Q: The target is the bacterial flagellar assembly factor FliW: MKLVSRQFGEVDYVEENILHFSAGLIGFETFQRYLLINSDEEIFYWLVSVDEPEIVFPIFPVKLLQSEYPAVENSEEFAIVRLAKEPSDITVNLKAPLYVNMQEKKGFQKILDSDIFPIDYKLFIQEEG

The starting design is a 76-residue minibinder: MSRSEEERAFEEFLRDARRRAESVSPETRRLIEKVLDSAESTLERIKREEDEELRRLYIILFLIARKLVANLFARD

Where do they meet?

A: The binder's second and third helices cover a largely hydrophobic patch, including target Ile43, Phe44, Trp46, Phe60, Leu64, Leu65, Leu123 and Phe124. Target Arg6, Glu41, Glu42 and Lys63 add charges nearby. All structures and outcomes here come from a predictive model, with no binding measured. Each trial makes substitutions in the incumbent, the best binder so far, and is compared with it.

Q: Does Asp37→Arg + Lys67→Arg reduce binding to the target?

A: No, predicted binding increases, and both are carried forward. On helix 3, Arg67 keeps lysine's packing against target Leu123 and Phe124 and adds a hydrogen bond to the Leu123 backbone. On helix 2, position 37 still only grazes target Glu41, but now has the opposite charge to it. Either change could be responsible.

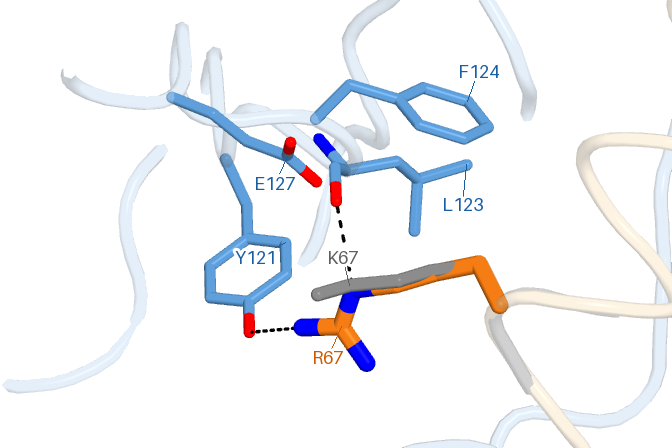
Lys67→Arg near target Tyr121, Leu123, Phe124 and Glu127, with the old side chain gray, the new one orange and target residues blue. Here and below, any dashes link polar atoms that lie close in one sampled model; only those that persist from model to model count as bonds in the text.

Q: How does Leu31→Lys + Ser41→Ala affect the thermodynamic favourability of binding?

A: It falls sharply in the prediction, leaving no reliable complex. Both sit on helix 2, with Leu31 brushing target Lys63 and Leu64, and Ser41 brushing target Asp40 and Glu41. Putting lysine beside another lysine is a plausible problem, but its effect is not isolated.

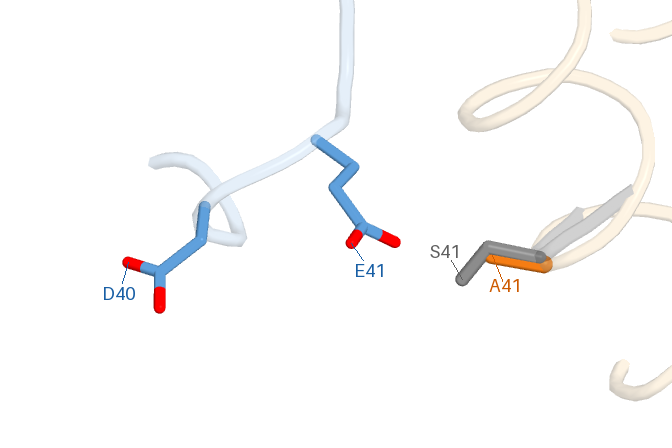
Ser41→Ala with target Asp40 and Glu41.

Q: Would Leu31→Ile + Ile64→Phe make a stronger or a weaker candidate?

A: Much weaker, it seems: the model cannot settle on a bound position. Binder Ile64, on helix 3, nestles against target Phe44, Leu123 and Phe124. Both substitutions stay hydrophobic, so shape may matter, though either could be at fault.

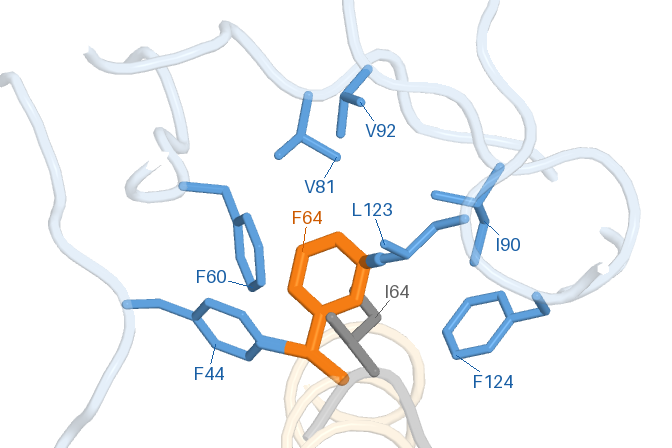
Ile64→Phe among target Phe44, Phe60, Val81, Ile90, Val92, Leu123 and Phe124.

Q: Which better describes Leu68→Trp + Leu72→Gln: a stronger binder than the incumbent, or a weaker one?

A: A far weaker one, as modelled, with no dependable arrangement. On helix 3, Leu68 fits against target Phe60, Leu64 and Leu65, while Leu72 skims target Leu64. Tryptophan may crowd this patch, or glutamine may be too polar for its edge.

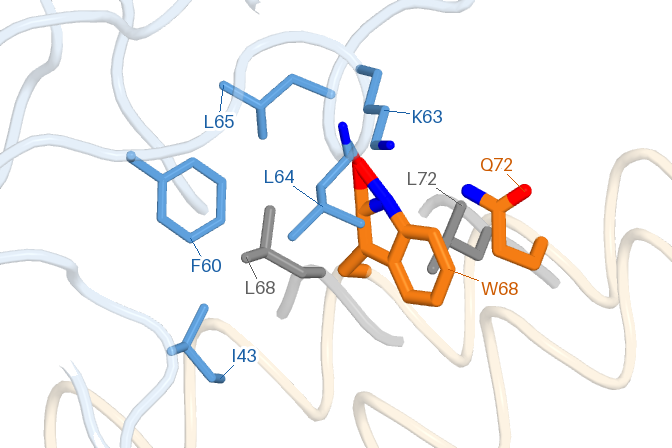
Leu68→Trp + Leu72→Gln near target Ile43, Phe60, Lys63, Leu64 and Leu65.

Q: What would you expect from Arg75→Tyr?

A: Expect much weaker binding; the predicted complex becomes uncertain. Near the end of helix 3, Arg75 hydrogen-bonds to the backbone of target Lys63 and rests against target Ser67. A rigid tyrosine probably cannot reproduce arginine's flexible reach to that backbone.

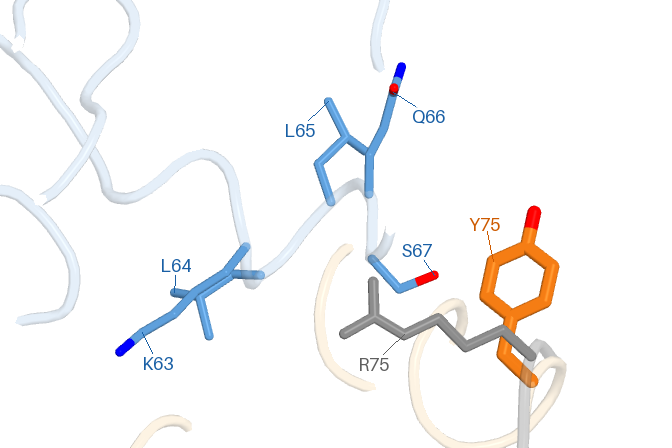
Arg75→Tyr beside target Lys63, Leu64, Leu65, Gln66 and Ser67.

Q: With Val35→Ile + Leu63→Gln, does the binder become less sticky toward the target?

A: Yes, far less in the model, which finds no convincing placement. Val35 on helix 2 meets target Ile43 and Leu64, and Leu63 on helix 3 meets target Phe124. One hydrophobic contact gets extra bulk and the other a polar group, and either might disturb the fit.

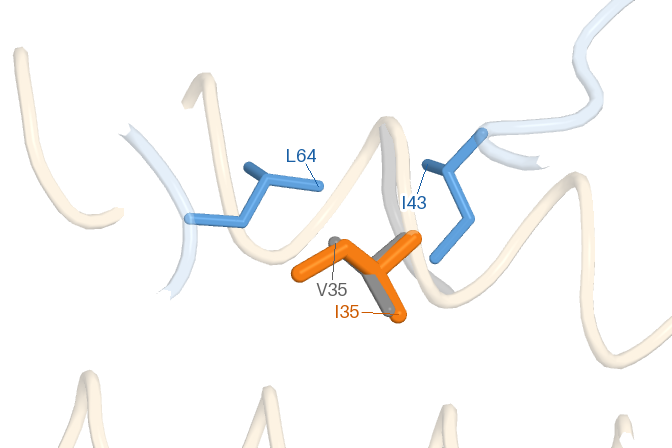
Val35→Ile with target Ile43 and Leu64.

Q: Does Leu72→Phe reduce binding?

A: Yes, predicted binding drops steeply, and the docking becomes unreliable. Binder Leu72 makes only glancing contact with target Leu64, so its contacts do not explain a loss this large.

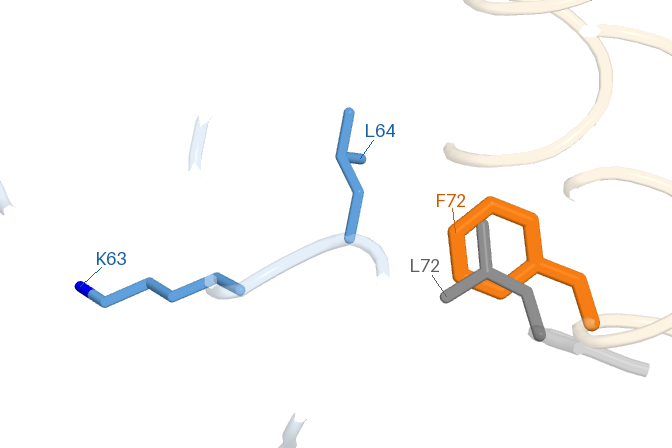
Leu72→Phe near target Lys63 and Leu64.

Q: How is the favourability of binding affected by Ala65→Val + Asn71→Asp?

A: It is computed to go down a long way. On helix 3, Val65 presses against target Phe44, which alanine only grazed. Asn71 hydrogen-bonded to the backbone of target Leu64 and Leu65, whereas Asp71 holds no steady contact. Elsewhere, binder Arg75 leaves target Ser67 and binder Arg37 closes on target Glu41. Aspartate cannot donate hydrogen bonds and may be unwelcome beside backbone carbonyls, but valine could also contribute.

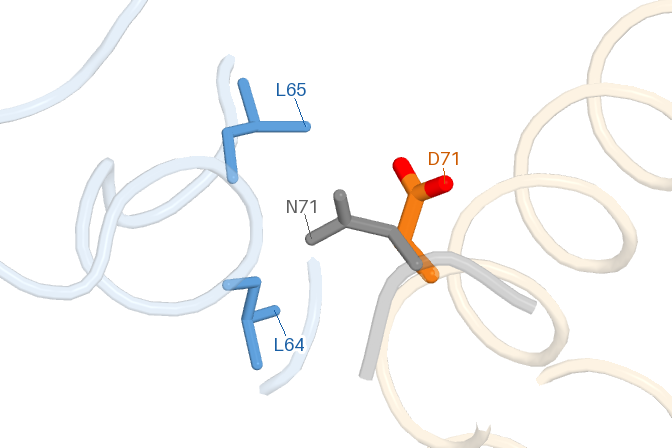
Asn71→Asp with target Leu64 and Leu65.

Q: Would Leu63→Ala be a stronger or a weaker candidate?

A: Weaker, by the prediction. Alanine still touches target Phe124, but presumably covers less of the ring than leucine does. That fits the earlier loss involving glutamine here, if this position needs a sizeable nonpolar side chain.

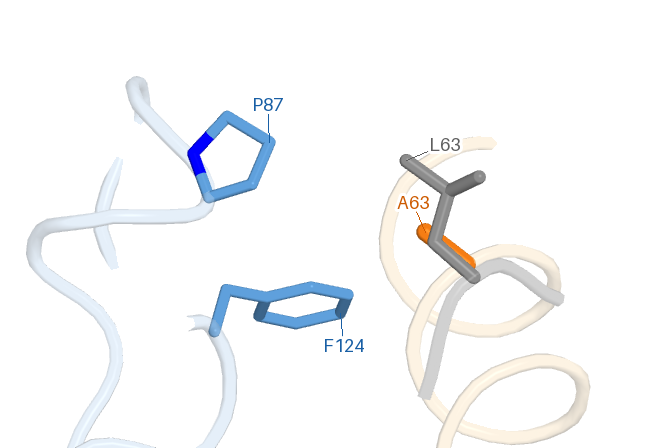
Leu63→Ala near target Pro87 and Phe124.

Q: Is Ala65→Ser a stronger binder than the incumbent, or a weaker one?

A: A stronger predicted binder, so Ser65 is kept. Alanine lightly touched target Phe44, and serine lightly touches both it and target Ile43. Such faint contacts do not account for the gain.

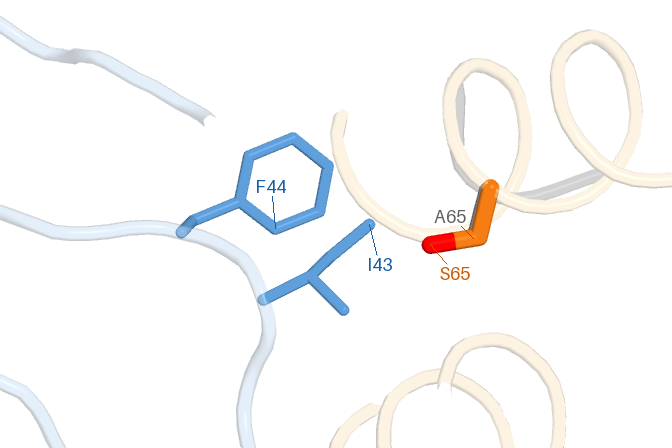
Ala65→Ser with target Ile43 and Phe44.

Q: What would you expect from Ile64→Trp + Arg75→Met?

A: Expect much weaker binding, with no trustworthy modelled complex. Tryptophan adds bulk where isoleucine met target Phe44, Leu123 and Phe124. Methionine cannot supply arginine's hydrogen bond to the target's Lys63 backbone, a likely suspect given the tyrosine result.

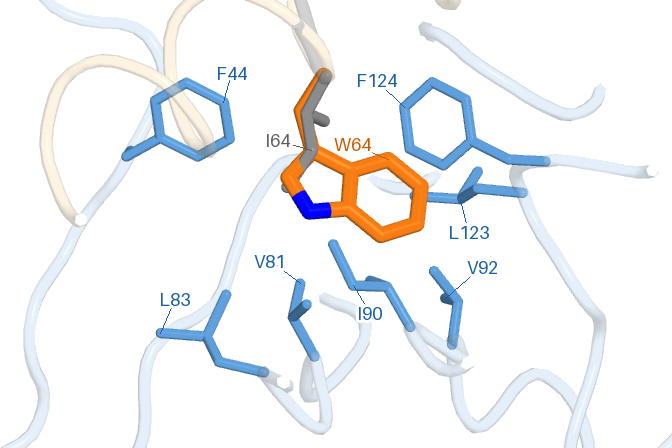
Ile64→Trp, laid onto the earlier design's pose, among target Phe44, Val81, Leu83, Ile90, Val92, Leu123 and Phe124.

Q: With Leu57→Met + Ile64→Trp, does the binder become less sticky?

A: No, it is predicted to be about equally sticky, and the incumbent stays. On helix 3, Met57 retains leucine's contact with target Trp46 and adds target Leu83. Trp64 keeps target Phe44 and Leu123, gives up Phe124, and reaches Phe60, Ile90 and Val92.

Other contacts shift too. Binder Arg45 and Tyr58 gain hydrogen bonds to target Gln7, and binder Leu54 meets target Arg6. Binder Val35, Leu63 and Arg67 lose target Leu64, Phe124 and Tyr121, respectively. The gains and losses may cancel. Since tryptophan can fit here, Arg75→Met looks the likelier cause of the previous loss.

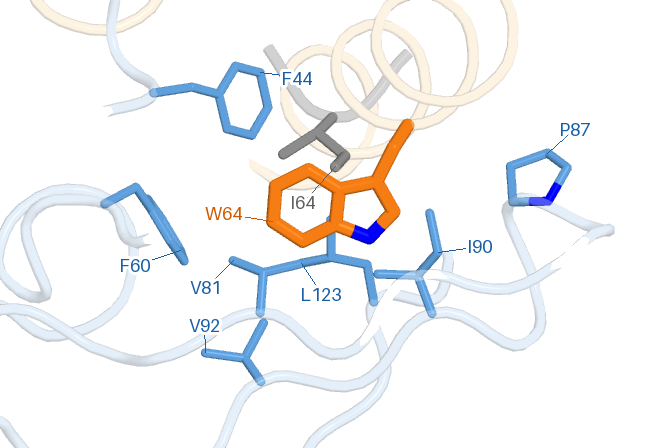
Ile64→Trp among target Phe44, Phe60, Val81, Pro87, Ile90, Val92 and Leu123.

Q: Does Leu61→Gln + Arg75→Lys reduce binding?

A: Yes, heavily in the prediction, which yields no clear binding mode. Glutamine puts a polar group where Leu61, on helix 3, lay against target Phe44. Lysine keeps the charge at 75, but has less reach and fewer hydrogen-bond donors for the target's Lys63 backbone. Either could explain the result.

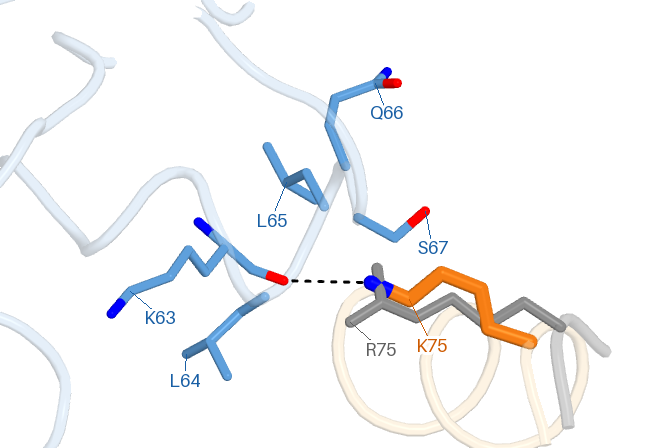
Arg75→Lys beside target Lys63, Leu64, Leu65, Gln66 and Ser67.

Q: What does Ser38→Ala do to the favourability of binding?

A: It goes down greatly, as computed. On helix 2, Ser38 lies against target Glu42 and Ile43 and hydrogen-bonds to the Ile43 backbone. Alanine preserves the packing and shows a backbone-to-backbone bond with target Glu41, but loses the bond to Ile43. The hydroxyl therefore appears to be an important anchor.

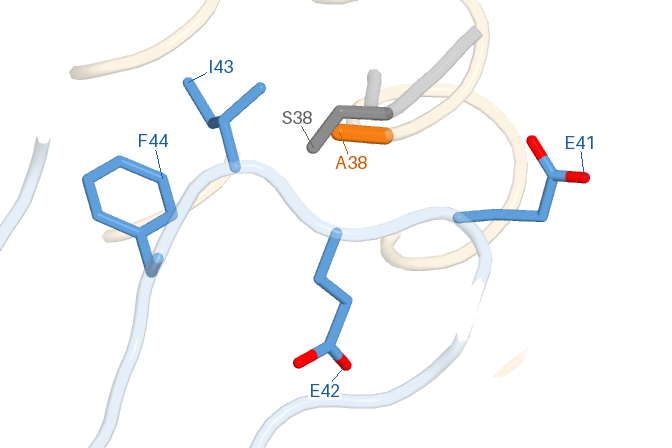
Ser38→Ala with target Glu41, Glu42, Ile43 and Phe44.

Q: Would Glu53→Asp be a stronger or a weaker candidate?

A: Stronger, the model suggests, and it is carried forward. Glu53, early in helix 3, had no lasting target contact, while Asp53 forms a salt bridge with target Arg6. The shorter side chain may position the same charge better. The gain comes despite binder Asn71 losing its bond to the target's Leu64 backbone.

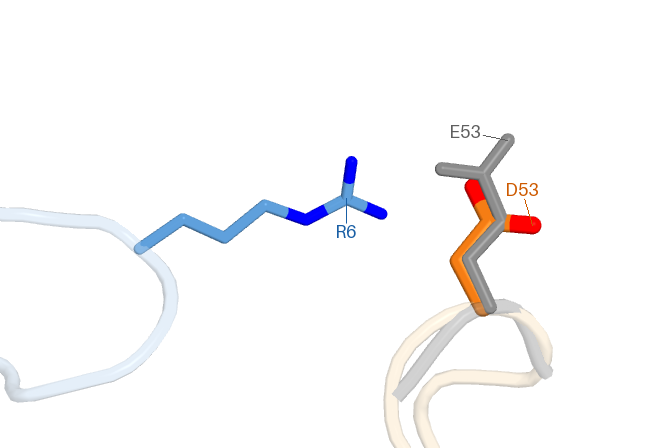
Glu53→Asp with target Arg6.

Q: Which better describes Arg37→Tyr: a stronger binder or a weaker one?

A: A weaker one, as predicted. Tyrosine lies more fully against target Glu41 than arginine did, and binder Asn71 regains its bond to target Leu64. Beside this acidic loop, positive charge seems worth more than extra packing.

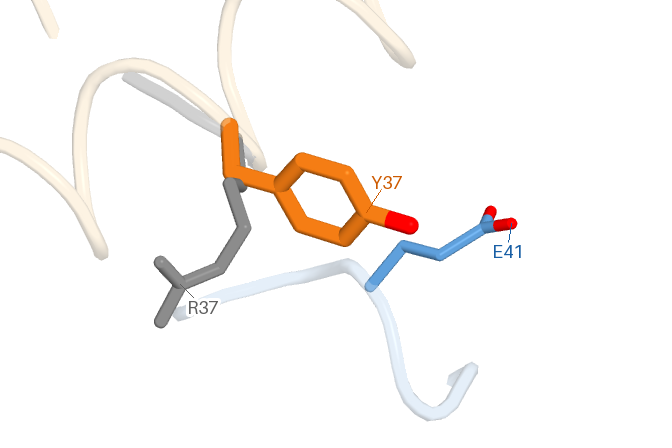
Arg37→Tyr with target Glu41.

Q: What would you expect from Lys34→Arg + Ser41→Val?

A: Expect stronger binding, probably; both join the incumbent. On helix 2, Lys34 rested on target Ile43, whereas Arg34 lightly touches target Glu41, Ile43, Tyr45, Pro61, Leu64 and Glu76. Val41 packs against target Glu42, which serine only brushed. Binder Arg45 gains a salt bridge with that glutamate and binder Ile64 reaches target Ile90, while binder Asn71 loses its bond to target Leu65. Helix 2 may sit better against the acidic loop, though neither substitution can be credited alone.

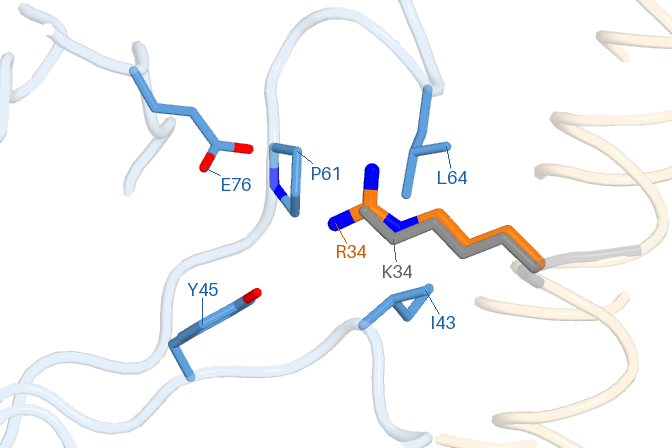
Lys34→Arg near target Ile43, Tyr45, Pro61, Leu64 and Glu76.

Q: With Ser25→Arg, does the binder become less sticky?

A: No, predicted stickiness is about the same, so the incumbent stands. Neither side chain at this loop position holds contact with the target, which probably explains the indifference. Binder Ile64 slips off target Ile90 without evident cost.

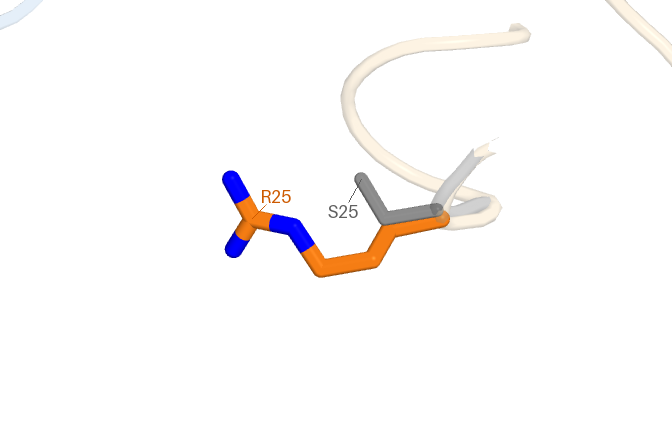
Ser25→Arg, with no target residue close enough to be drawn.

Q: Which design is best overall?

A: The one carrying Lys34→Arg + Asp37→Arg + Ser41→Val + Glu53→Asp + Ala65→Ser + Lys67→Arg. It is predicted to bind far better than the starting design, through a confidently modelled interface.

Its sequence is: MSRSEEERAFEEFLRDARRRAESVSPETRRLIERVLRSAEVTLERIKREEDEDLRRLYIILFLISRRLVANLFARD

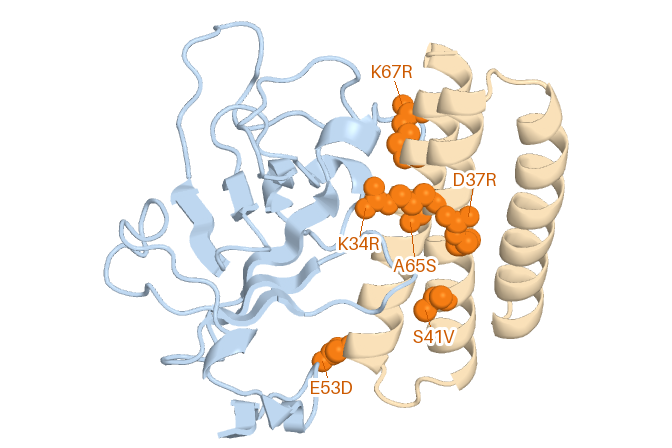
The whole final complex, with the target pale blue, the binder pale orange and side chains that differ from the start as orange spheres.

Q: What does this target want from a binder?

A: The predictions favor a hydrophobic face built from binder Leu31, Val35, Leu57, Ile60, Leu61, Leu63, Ile64 and Leu68, covering target Ile43, Phe44, Trp46, Phe60, Leu64, Leu65, Ile90, Leu123 and Phe124. Around it, they favor hydrogen bonds to the target's backbone: binder Ser38 to Ile43, Arg67 to Leu123, and Arg75 to Lys63 and Leu65.

They also favor complementary charges, with binder Arg37 and Arg45 pairing with target Glu41 and Glu42. Aspartate is preferred at 53, near target Arg6, although that bridge is not evident in the final model. Serine suits 65, and Arg34 and Val41 are favored as a pair.

They argue against removing the hydroxyl at 38, replacing arginine at 37 or 75, shrinking Leu63, or putting phenylalanine at 72. Polar substitutions in the hydrophobic face also fare badly, though only tried in pairs. Extra contact is not enough by itself: tryptophan at 64, alongside methionine at 57, touches more of the target with no predicted gain.